# Designing a minibinder for a bacterial tRNA-modifying enzyme

The target is a bacterial tRNA-uridine aminocarboxypropyltransferase, or possibly one domain of it.

Target sequence: MPPRAARPPRCTRCNLAKHLCLCAEVPQVETRTRFVFLQHVMEVSKRSNTGGVAAIALSNAKLLIHGSMAGTLDMEILSEPGTWLLFPDGPTAPPDAPPPRQVVVLDANWSQARRMTQRLPELRALPRLVLPPPEPGLLMLREPSHPAGMSTLDAVARAVALLEGPEVAAPLARLAALRVRRIADCGTLN

The site spans the target's N-terminal arginines (R4, R7, R10), the stretch from H40 to S48, M69, and a loop and helix running from A108 to R119. The binder is a helical protein of 89 residues.

Starting binder: GLTDNELLEKLDEIEEEYKDDGKFGKAIKFQIKIFRKDLDADEYEPDFIYKRMLELTEGKTVEELIEYMEDGSGLDDKQMEELMKVVNQ

Predicted structure:
């Protein structure tokens, strides 16, 4: 069997090959809303993951790892008042509720995200933040992590637009588009 | 770290080690098939894949292995359906 070529080194922050690295172009976006990313352990080093980059871009964010065999997950933050879950199914907030103080984002494949909402008591009763359907023609590089056909970064950008306005979200939306274009221009996964 | 070829050799060794272990062996073979595709798609570094395979095989019953594959390895619903067909045949 012929030897495979050596893999290019990866950036440890964005997980792309170093020559595709986006870290210098990641904006710093300040939001009133806190975003708590609940990232499945298999997403942490996944080349196609976009949740990690979204968490870096948001100054008011926390990242928690779920499914780690090595550690205890700090789930207490999810019990704070005003916590909603970014997910299309589940409880609705009361009609007169104020906007969420924090939004939980599930950074996992769709099957895993759904299982998390069903199996984690901290998530089951959270009011849902539901996004409208994506615009037609949005380019996607992998199977969506959200049922509306969006990557985690795309979903977060749209959540910020909904909660904080399109001007606050614009740098995230540009980052999402840049990532798609850079990967497409250089060929996927190489 | 491991090269791709070194990982593939280690995956072959693991598959051979468990080939006669009934349902457990079938589940291990299924997970290796998935990680070979992940390697080809450049989704994970070889060291990460090897570490996960060692964790999968360490001290588990077949029931614990399948639970870990669903939650810890994050197999989607289609993959889990396919896994259960293979394991129960």
């Amino acid at each position: 069997m012929p030897p495979r070529a050596a893999r290019p080194p990866r950036c440890t922050r964005c997980n792309l090959a170093k020559h595709l690295c986006l870290c210098a172009e990641v904006p710093q976006v300040e939001t009133r809303t806190r975003f708590v990313f609940l990232q499945h352990v298999m997403e942490v080093s996944k080349r196609s993951n976009t949740g990690g980059v979204a968490a870096i871009a948001l100054s008011n964010a926390k990242l928690l790892i779920h499914g780690s065999m090595a550690g205890t997950l700090d789930m207490e933050i999810l019990s704070e008042p005003g916590t909603w879950l970014l997910f299309p199914d589940g409880p609705t907030a009361p009609p007169d509720a104020p906007p969420p103080r924090q939004v939980v984002v599930l950074d996992a494949n769709w099957s895993q995200a759904r299982r998390m909402t069903q199996r984690l008591p901290e998530l089951r009763a959270l009011p849902r933040l539901v996004l409208p359907p994506p615009e037609p023609g949005l380019l996607m590089l992998r199977e969506p992590s959200h049922p509306a056909g969006m990557s985690t970064l795309d979903a977060v950008a749209r959540a910020v637009a909904l909660l904080e306005g399109p001007e606050v979200a614009a740098p995230l939306a540009r980052l999402a588009a840049l990532r798609v274009r850079r990967i497409a221009d250089c060929g996927t996964l190489n | 770290g491991l090269t791709d070829n070194e990982l593939l050799e280690k995956l072959d060794e693991i598959e051979e080690e468990y080939k006669d272990d009934g349902k457990f062996g079938k589940a291990i073979k299924f997970q290796i098939k998935i990680f070979r595709k992940d390697l080809d798609a450049d989704e994970y570094e070889p060291d990460f894949i090897y570490k996960r395979m060692l964790e999968l095989t360490e001290g588990k019953t077949v029931e614990e292995l399948i639970e870990y594959m669903e939650d810890g390895s994050g197999l989607d619903d289609k993959q889990m359906e396919e896994l259960m067909k293979v394991v129960n045949q």

All structures and binding effects here come from computation rather than experiment. Edits always refer to the binder, and each variant is compared with the running best, initially the starting design.

## 1. What do N5->E, D40->L and E43->D do?

Binder N5 grazes target P3 and R4, and D40 forms a salt bridge with that R4. Binder loop residue E43 lies against target K46 and hydrogen-bonds to R10, R47 and S48.

The variant is predicted to be very harmful. Binder D43 keeps only the backbone bond to target R47, while L40 trades the salt bridge for a backbone bond and contact with target M1. Aspartate may be too short at 43, though the edits cannot be separated.

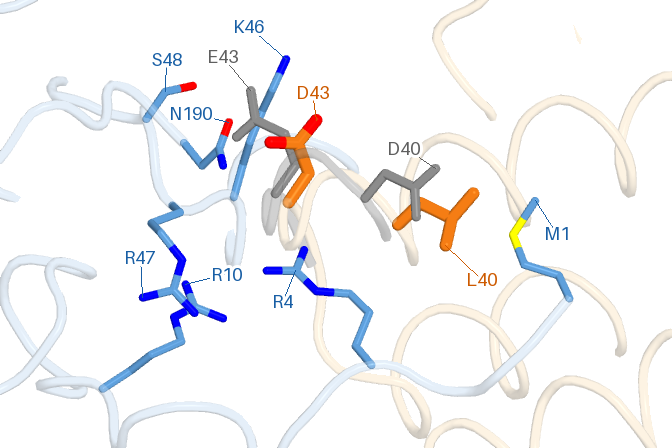
E43->D and D40->L near target M1, R4 and K46 to S48, with old side chains gray, new ones orange and target residues blue. Dashes in these pictures mark polar contacts in a single prediction; the text goes by what most predictions agree on, which may be fewer bonds.

## 2. How does the binder take F48->A, D71->H and D77->N?

Binder F48, in helix 3, rests on target M42. Binder D71 in helix 4 pairs with target R119, and D77 in helix 5 with target R114 and R115.

This combination is predicted to be very harmful, and no reliable bound arrangement emerges. Removing an aromatic ring along with acids that face arginines could weaken several parts of the interface at once.

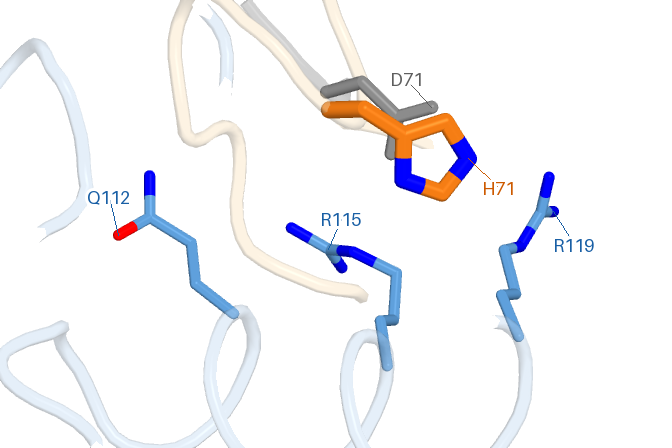
D71->H with target Q112, R115 and R119.

## 3. What comes of R52->V, E70->R and G72->F?

Binder R52, in helix 3, leans on target M42. In binder helix 4, E70 forms salt bridges with target R115 and R119, and G72 skims target H40 to M42.

Together the edits are predicted to be harmless, with no clear gain, and are not kept. Binder V52 makes only faint contact, and R70 puts positive charge beside target R119. Possibly in compensation, binder E67 pairs with that arginine and F72 settles against target H66 and G67.

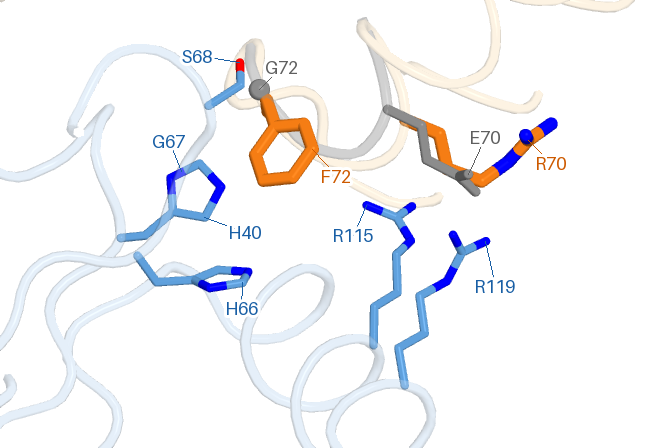
E70->R and G72->F with target H66, G67, R115 and R119.

## 4. What follows from N5->D, D40->Q and S73->M?

Binder N5, in helix 1, lightly touches target P3 and R4, while D40 in helix 2 pairs with R4. Binder S73, in helix 4, just reaches target H40 and M42.

The set is predicted to be helpful and becomes the running best. Binder D5 has no lasting contact, Q40 lies against target M1, and M73 presses on target M42. Methionine's long, flexible side chain plausibly adds hydrophobic contact, though no variant tests it alone.

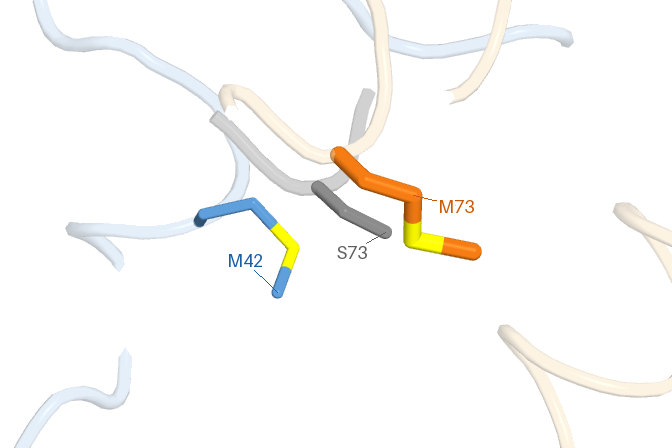
S73->M with target M42.

## 5. What happens with R36->I and M80->D?

Binder R36, in helix 2, has no stable contact with the target, and binder M80 only brushes target R115.

The pair is predicted to be very harmful, leaving no dependable binding position. The old contacts do not explain this, so the cause may lie in the binder's own fold.

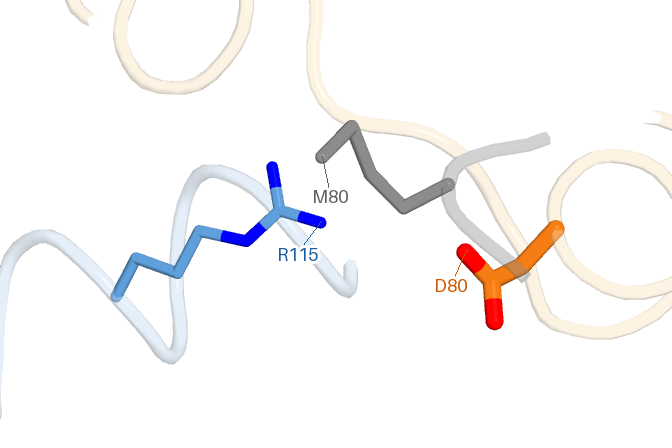
M80->D near target R115, with the variant laid onto the earlier design's pose.

## 6. How do L39->D, Q40->D and D42->I fare?

At the end of binder helix 2, L39 grazes target R4 and R7, and Q40 touches target M1. Binder loop residue D42 forms salt bridges with target R7, R10 and R47.

The result is predicted to be harmful. Neither new aspartate engages the target steadily, and binder I42, despite reaching target R47 and N190, cannot pair with a charge. Acid placement probably matters more than net charge.

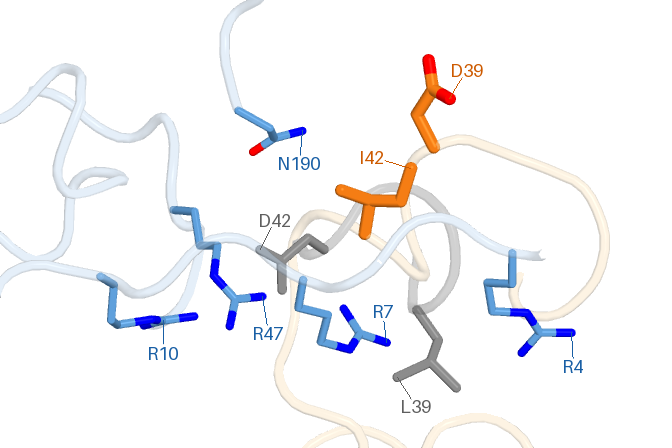
D42->I and L39->D with target R4, R7, R10, R47 and N190.

## 7. What about R52->V and E70->R as a pair?

In the running best, binder R52 lies on target M42, and binder E70 pairs with target R115 and R119.

This time the change is predicted to be harmful. Binder V52 and F35 both lose hold of target M42, and binder R70 again faces the like charge of target R119. G72->F may have offset such costs in variant 3, but the underlying design also differed.

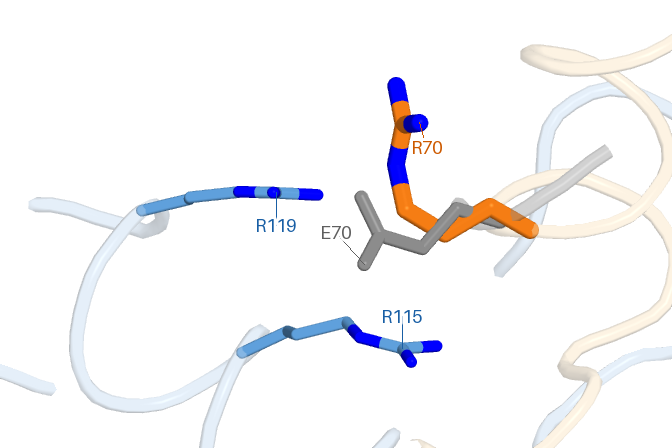
E70->R with target R115 and R119.

## 8. What is the effect of D4->F and D77->G?

Binder D4, in helix 1, pairs with target R4 and R7. Binder D77 pairs with target R114 and R115 and hydrogen-bonds to S111.

These edits are predicted to be very harmful. Binder F4 still touches target R4, and G77 scarcely meets target S111. The salt bridges vanish at both ends of the site, and glycine may also loosen helix 5.

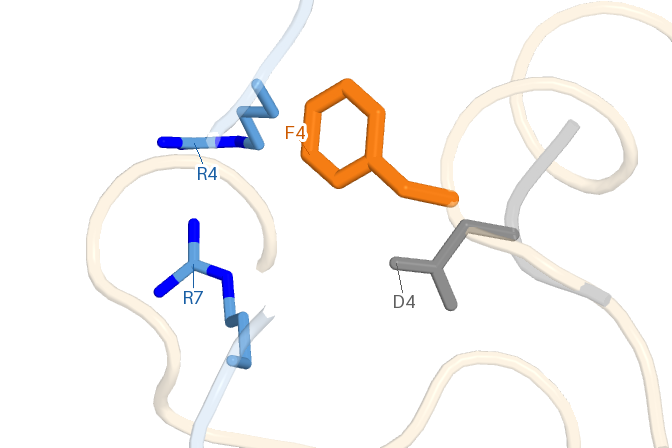
D4->F with target R4 and R7.

## 9. Where do A41->I, E43->F and Y44->L lead?

Binder A41 makes a backbone hydrogen bond with target N190, and binder E43 engages target K46 to S48. Binder Y44 lies along target M42, S45 and K46, bonding to the M42 backbone.

The variant is predicted to be very harmful. Binder I41 loses contact, F43 only grazes target R47, and L44 lets go of target M42. Hydrophobic replacements seem poorly suited to a stretch held by hydrogen bonds.

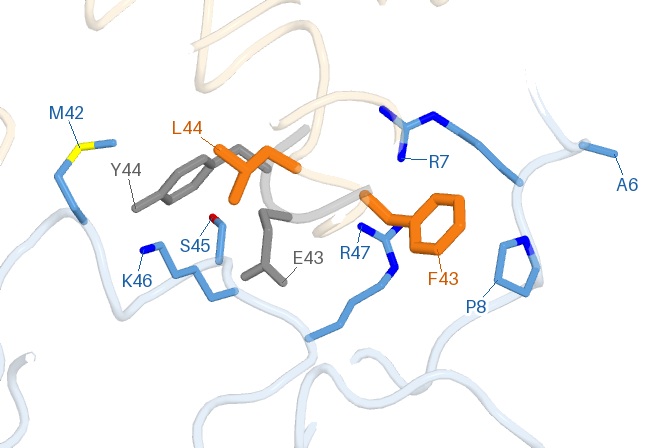
E43->F and Y44->L with target R7, M42, S45, K46 and R47.

## 10. What do E43->D and M80->Q bring?

Binder E43 rests on target K46 and bonds to R47 and S48. Binder M80, in helix 5, is in faint contact with target R115.

The pair is predicted to be harmful. Binder Q80 touches about as lightly as before, while D43 again keeps only its backbone bond to target R47. With the charge unchanged, lost reach is a likely cause, although an effect from position 80 remains possible.

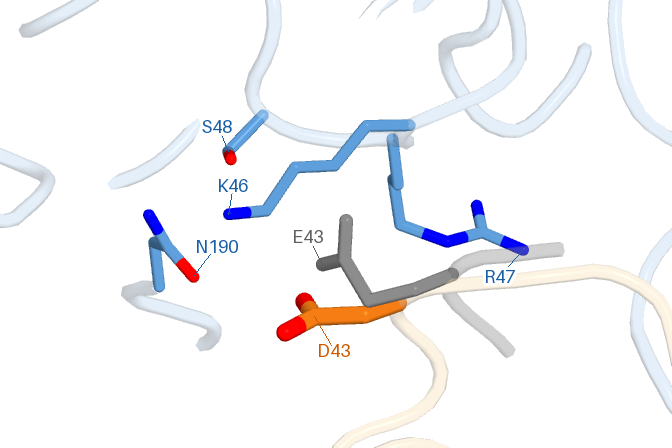
E43->D with target K46, R47 and S48.

## 11. How does the design respond to D4->Q, Q40->W and E55->A?

Binder D4 pairs with target R4 and R7, Q40 touches target M1, and E55 in helix 3 touches target M69.

The trio is predicted to be harmless, ranking about level, and the running best stays. Binder Q4 loses the salt bridges and A55 loses contact, while W40 lies against target R4. Either the lost contacts matter little or tryptophan makes up for them.

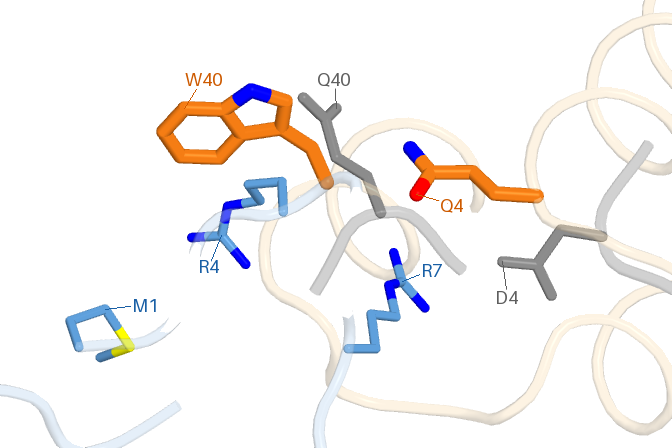
Q40->W and D4->Q with target M1, R4 and R7.

## 12. What changes with R52->N and L75->F?

Binder R52 contacts target M42, and binder loop residue L75 makes a backbone hydrogen bond with target R115.

The outcome is predicted to be harmful. Binder F75 preserves the bond, but N52 hardly reaches target M42, and binder F35 loses it. As with valine, a short side chain at 52 may leave that methionine less covered.

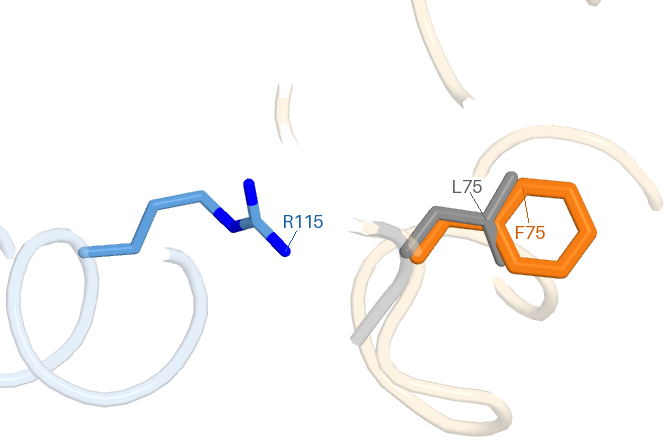
L75->F with target R115.

## 13. How do Q40->E and E70->Y play out?

Binder Q40 sits against target M1, while binder E70 pairs with target R115 and R119.

Together they are predicted to be harmful. Binder E40 finds no steady partner, and Y70 stays against target R115 without the salt bridges. Binder E67 picks up target R119, apparently too little to compensate.

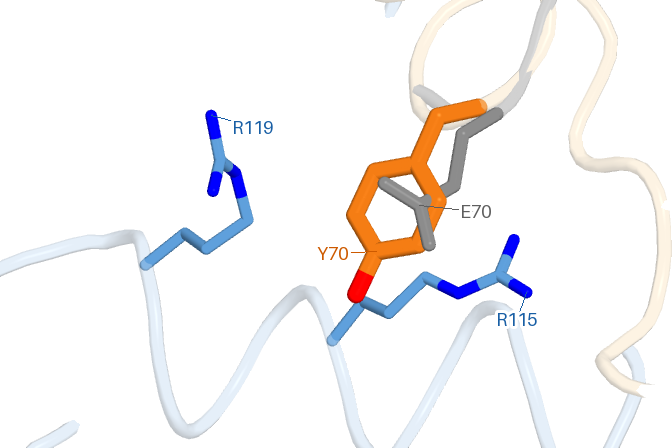
E70->Y with target R115 and R119.

## 14. What results from E70->D and L75->K?

Binder E70 forms salt bridges with target R115 and R119, and L75 bonds to that R115 through the backbone.

This variant is predicted to be very harmful. Binder D70 retains its salt bridges and K75 bonds to target Q112 and R115, but binder D71 loses target R119. The contacts explain little of so large a drop, though lysine may be unwelcome among arginines.

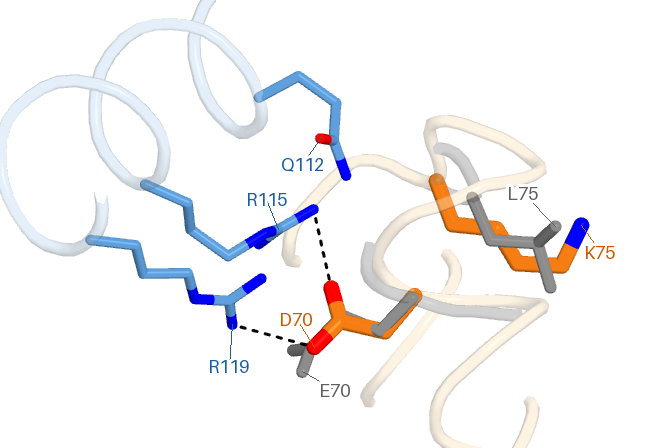
E70->D and L75->K with target Q112, R115 and R119.

## 15. What do R52->Q and G74->E do?

Binder R52 lies on target M42. Binder G74, in the loop after helix 4, has only a backbone hydrogen bond with target N109.

The pair is predicted to be helpful and becomes the running best. Binder Q52 keeps the contact with target M42. Binder E74 nestles among target H40, M42, E43, A108, N109 and Q112 and adds a hydrogen bond to the N109 backbone. Filling this space probably outweighs the nearby like charge of target E43, though Q52 may contribute too.

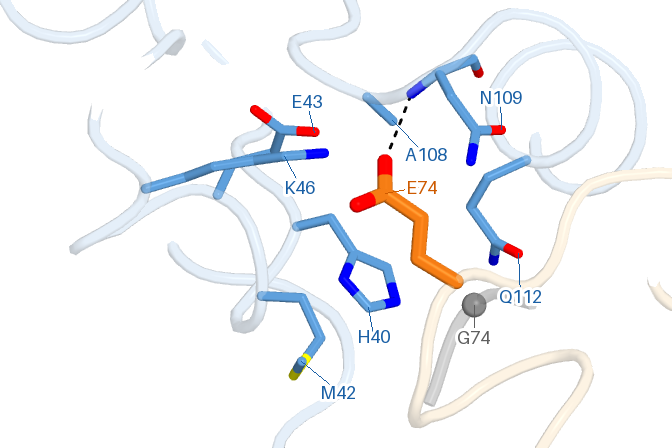
G74->E with target H40, M42, E43, A108, N109 and Q112.

## 16. What happens with D4->Q, L39->E and L75->E?

Binder D4 pairs with target R4 and R7. Binder L39 and L75 make backbone hydrogen bonds with target R7 and R115, respectively.

The combination is predicted to be very harmful, and the binder finds no convincing placement. Since variant 11 tolerates D4->Q, the lost leucines are likelier causes, perhaps because they support the binder's fold.

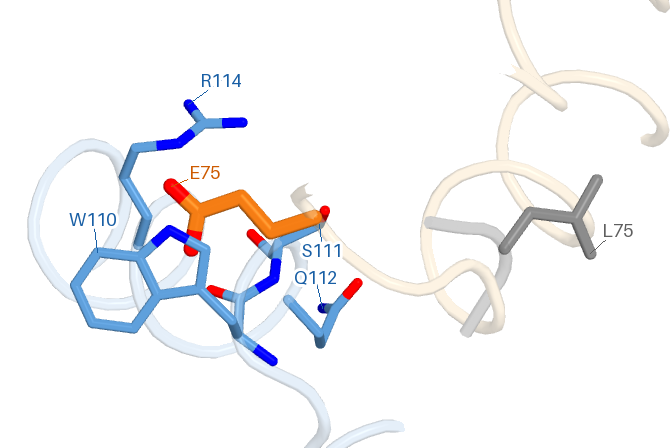
L75->E near target W110, S111, Q112 and R114, with the variant laid onto the earlier design's pose.

## 17. How do E43->N and D76->W fare?

Binder E43 engages target R10 and K46 to S48. Binder loop residue D76 skims target N109, S111 and R115.

The edits are predicted to be harmful. Binder W76 gains contact with target N109 and W110, but neighboring D77 loses its side-chain bond to target S111. Binder N43 keeps only the backbone bond to target R47, again suggesting that this position needs glutamate's reach.

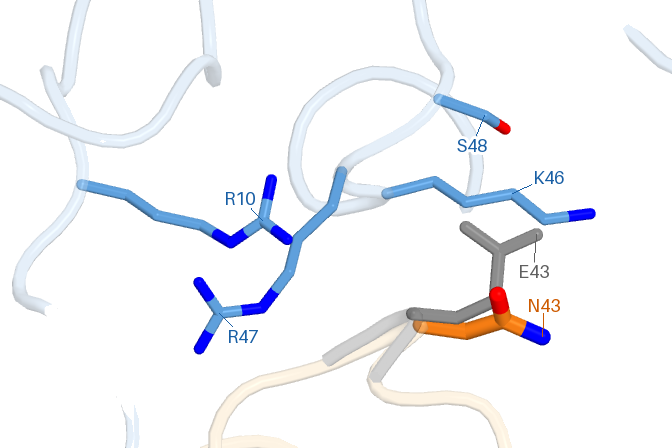
E43->N with target R10, K46, R47 and S48.

## What does this target want from a binder?

The overall best is variant 15, carrying N5->D, D40->Q, S73->M, R52->Q and G74->E. It is predicted to be far better than the start, with a confidently modelled interface.

Final binder: GLTDDELLEKLDEIEEEYKDDGKFGKAIKFQIKIFRKDLQADEYEPDFIYKQMLELTEGKTVEELIEYMEDGMELDDKQMEELMKVVNQ

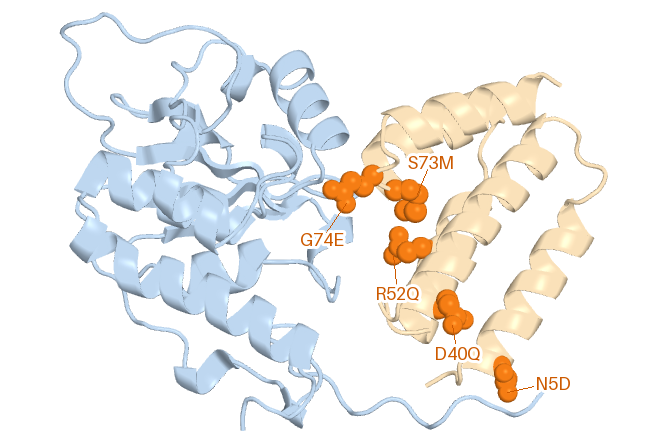
The final complex, with the target pale blue, the binder pale orange and side chains that differ from the start as orange spheres.

Because edits always come in groups, lessons about single positions are inferences. The predictions favor well-placed acids: binder D42 facing target R7 and R10, and binder E70, D71 and D77 facing target R114, R115 and R119. Binder position 43 appears to need glutamate, which is long and polar enough to bond to target S48.

They also favor surrounding target M42 with the binder's aromatic F35, Y44 and F48 and its long M73 and Q52, while binder E74 fills the space beside target N109. Binder positions 4, 40 and 55 look more forgiving.

The predictions argue against shortening binder residues 43 or 52, putting hydrophobic residues at 42 or 43, and removing acids that face the target's R114 to R119 patch. They also discourage swapping binder L39, L75 or M80 for charged residues, even with a target arginine nearby.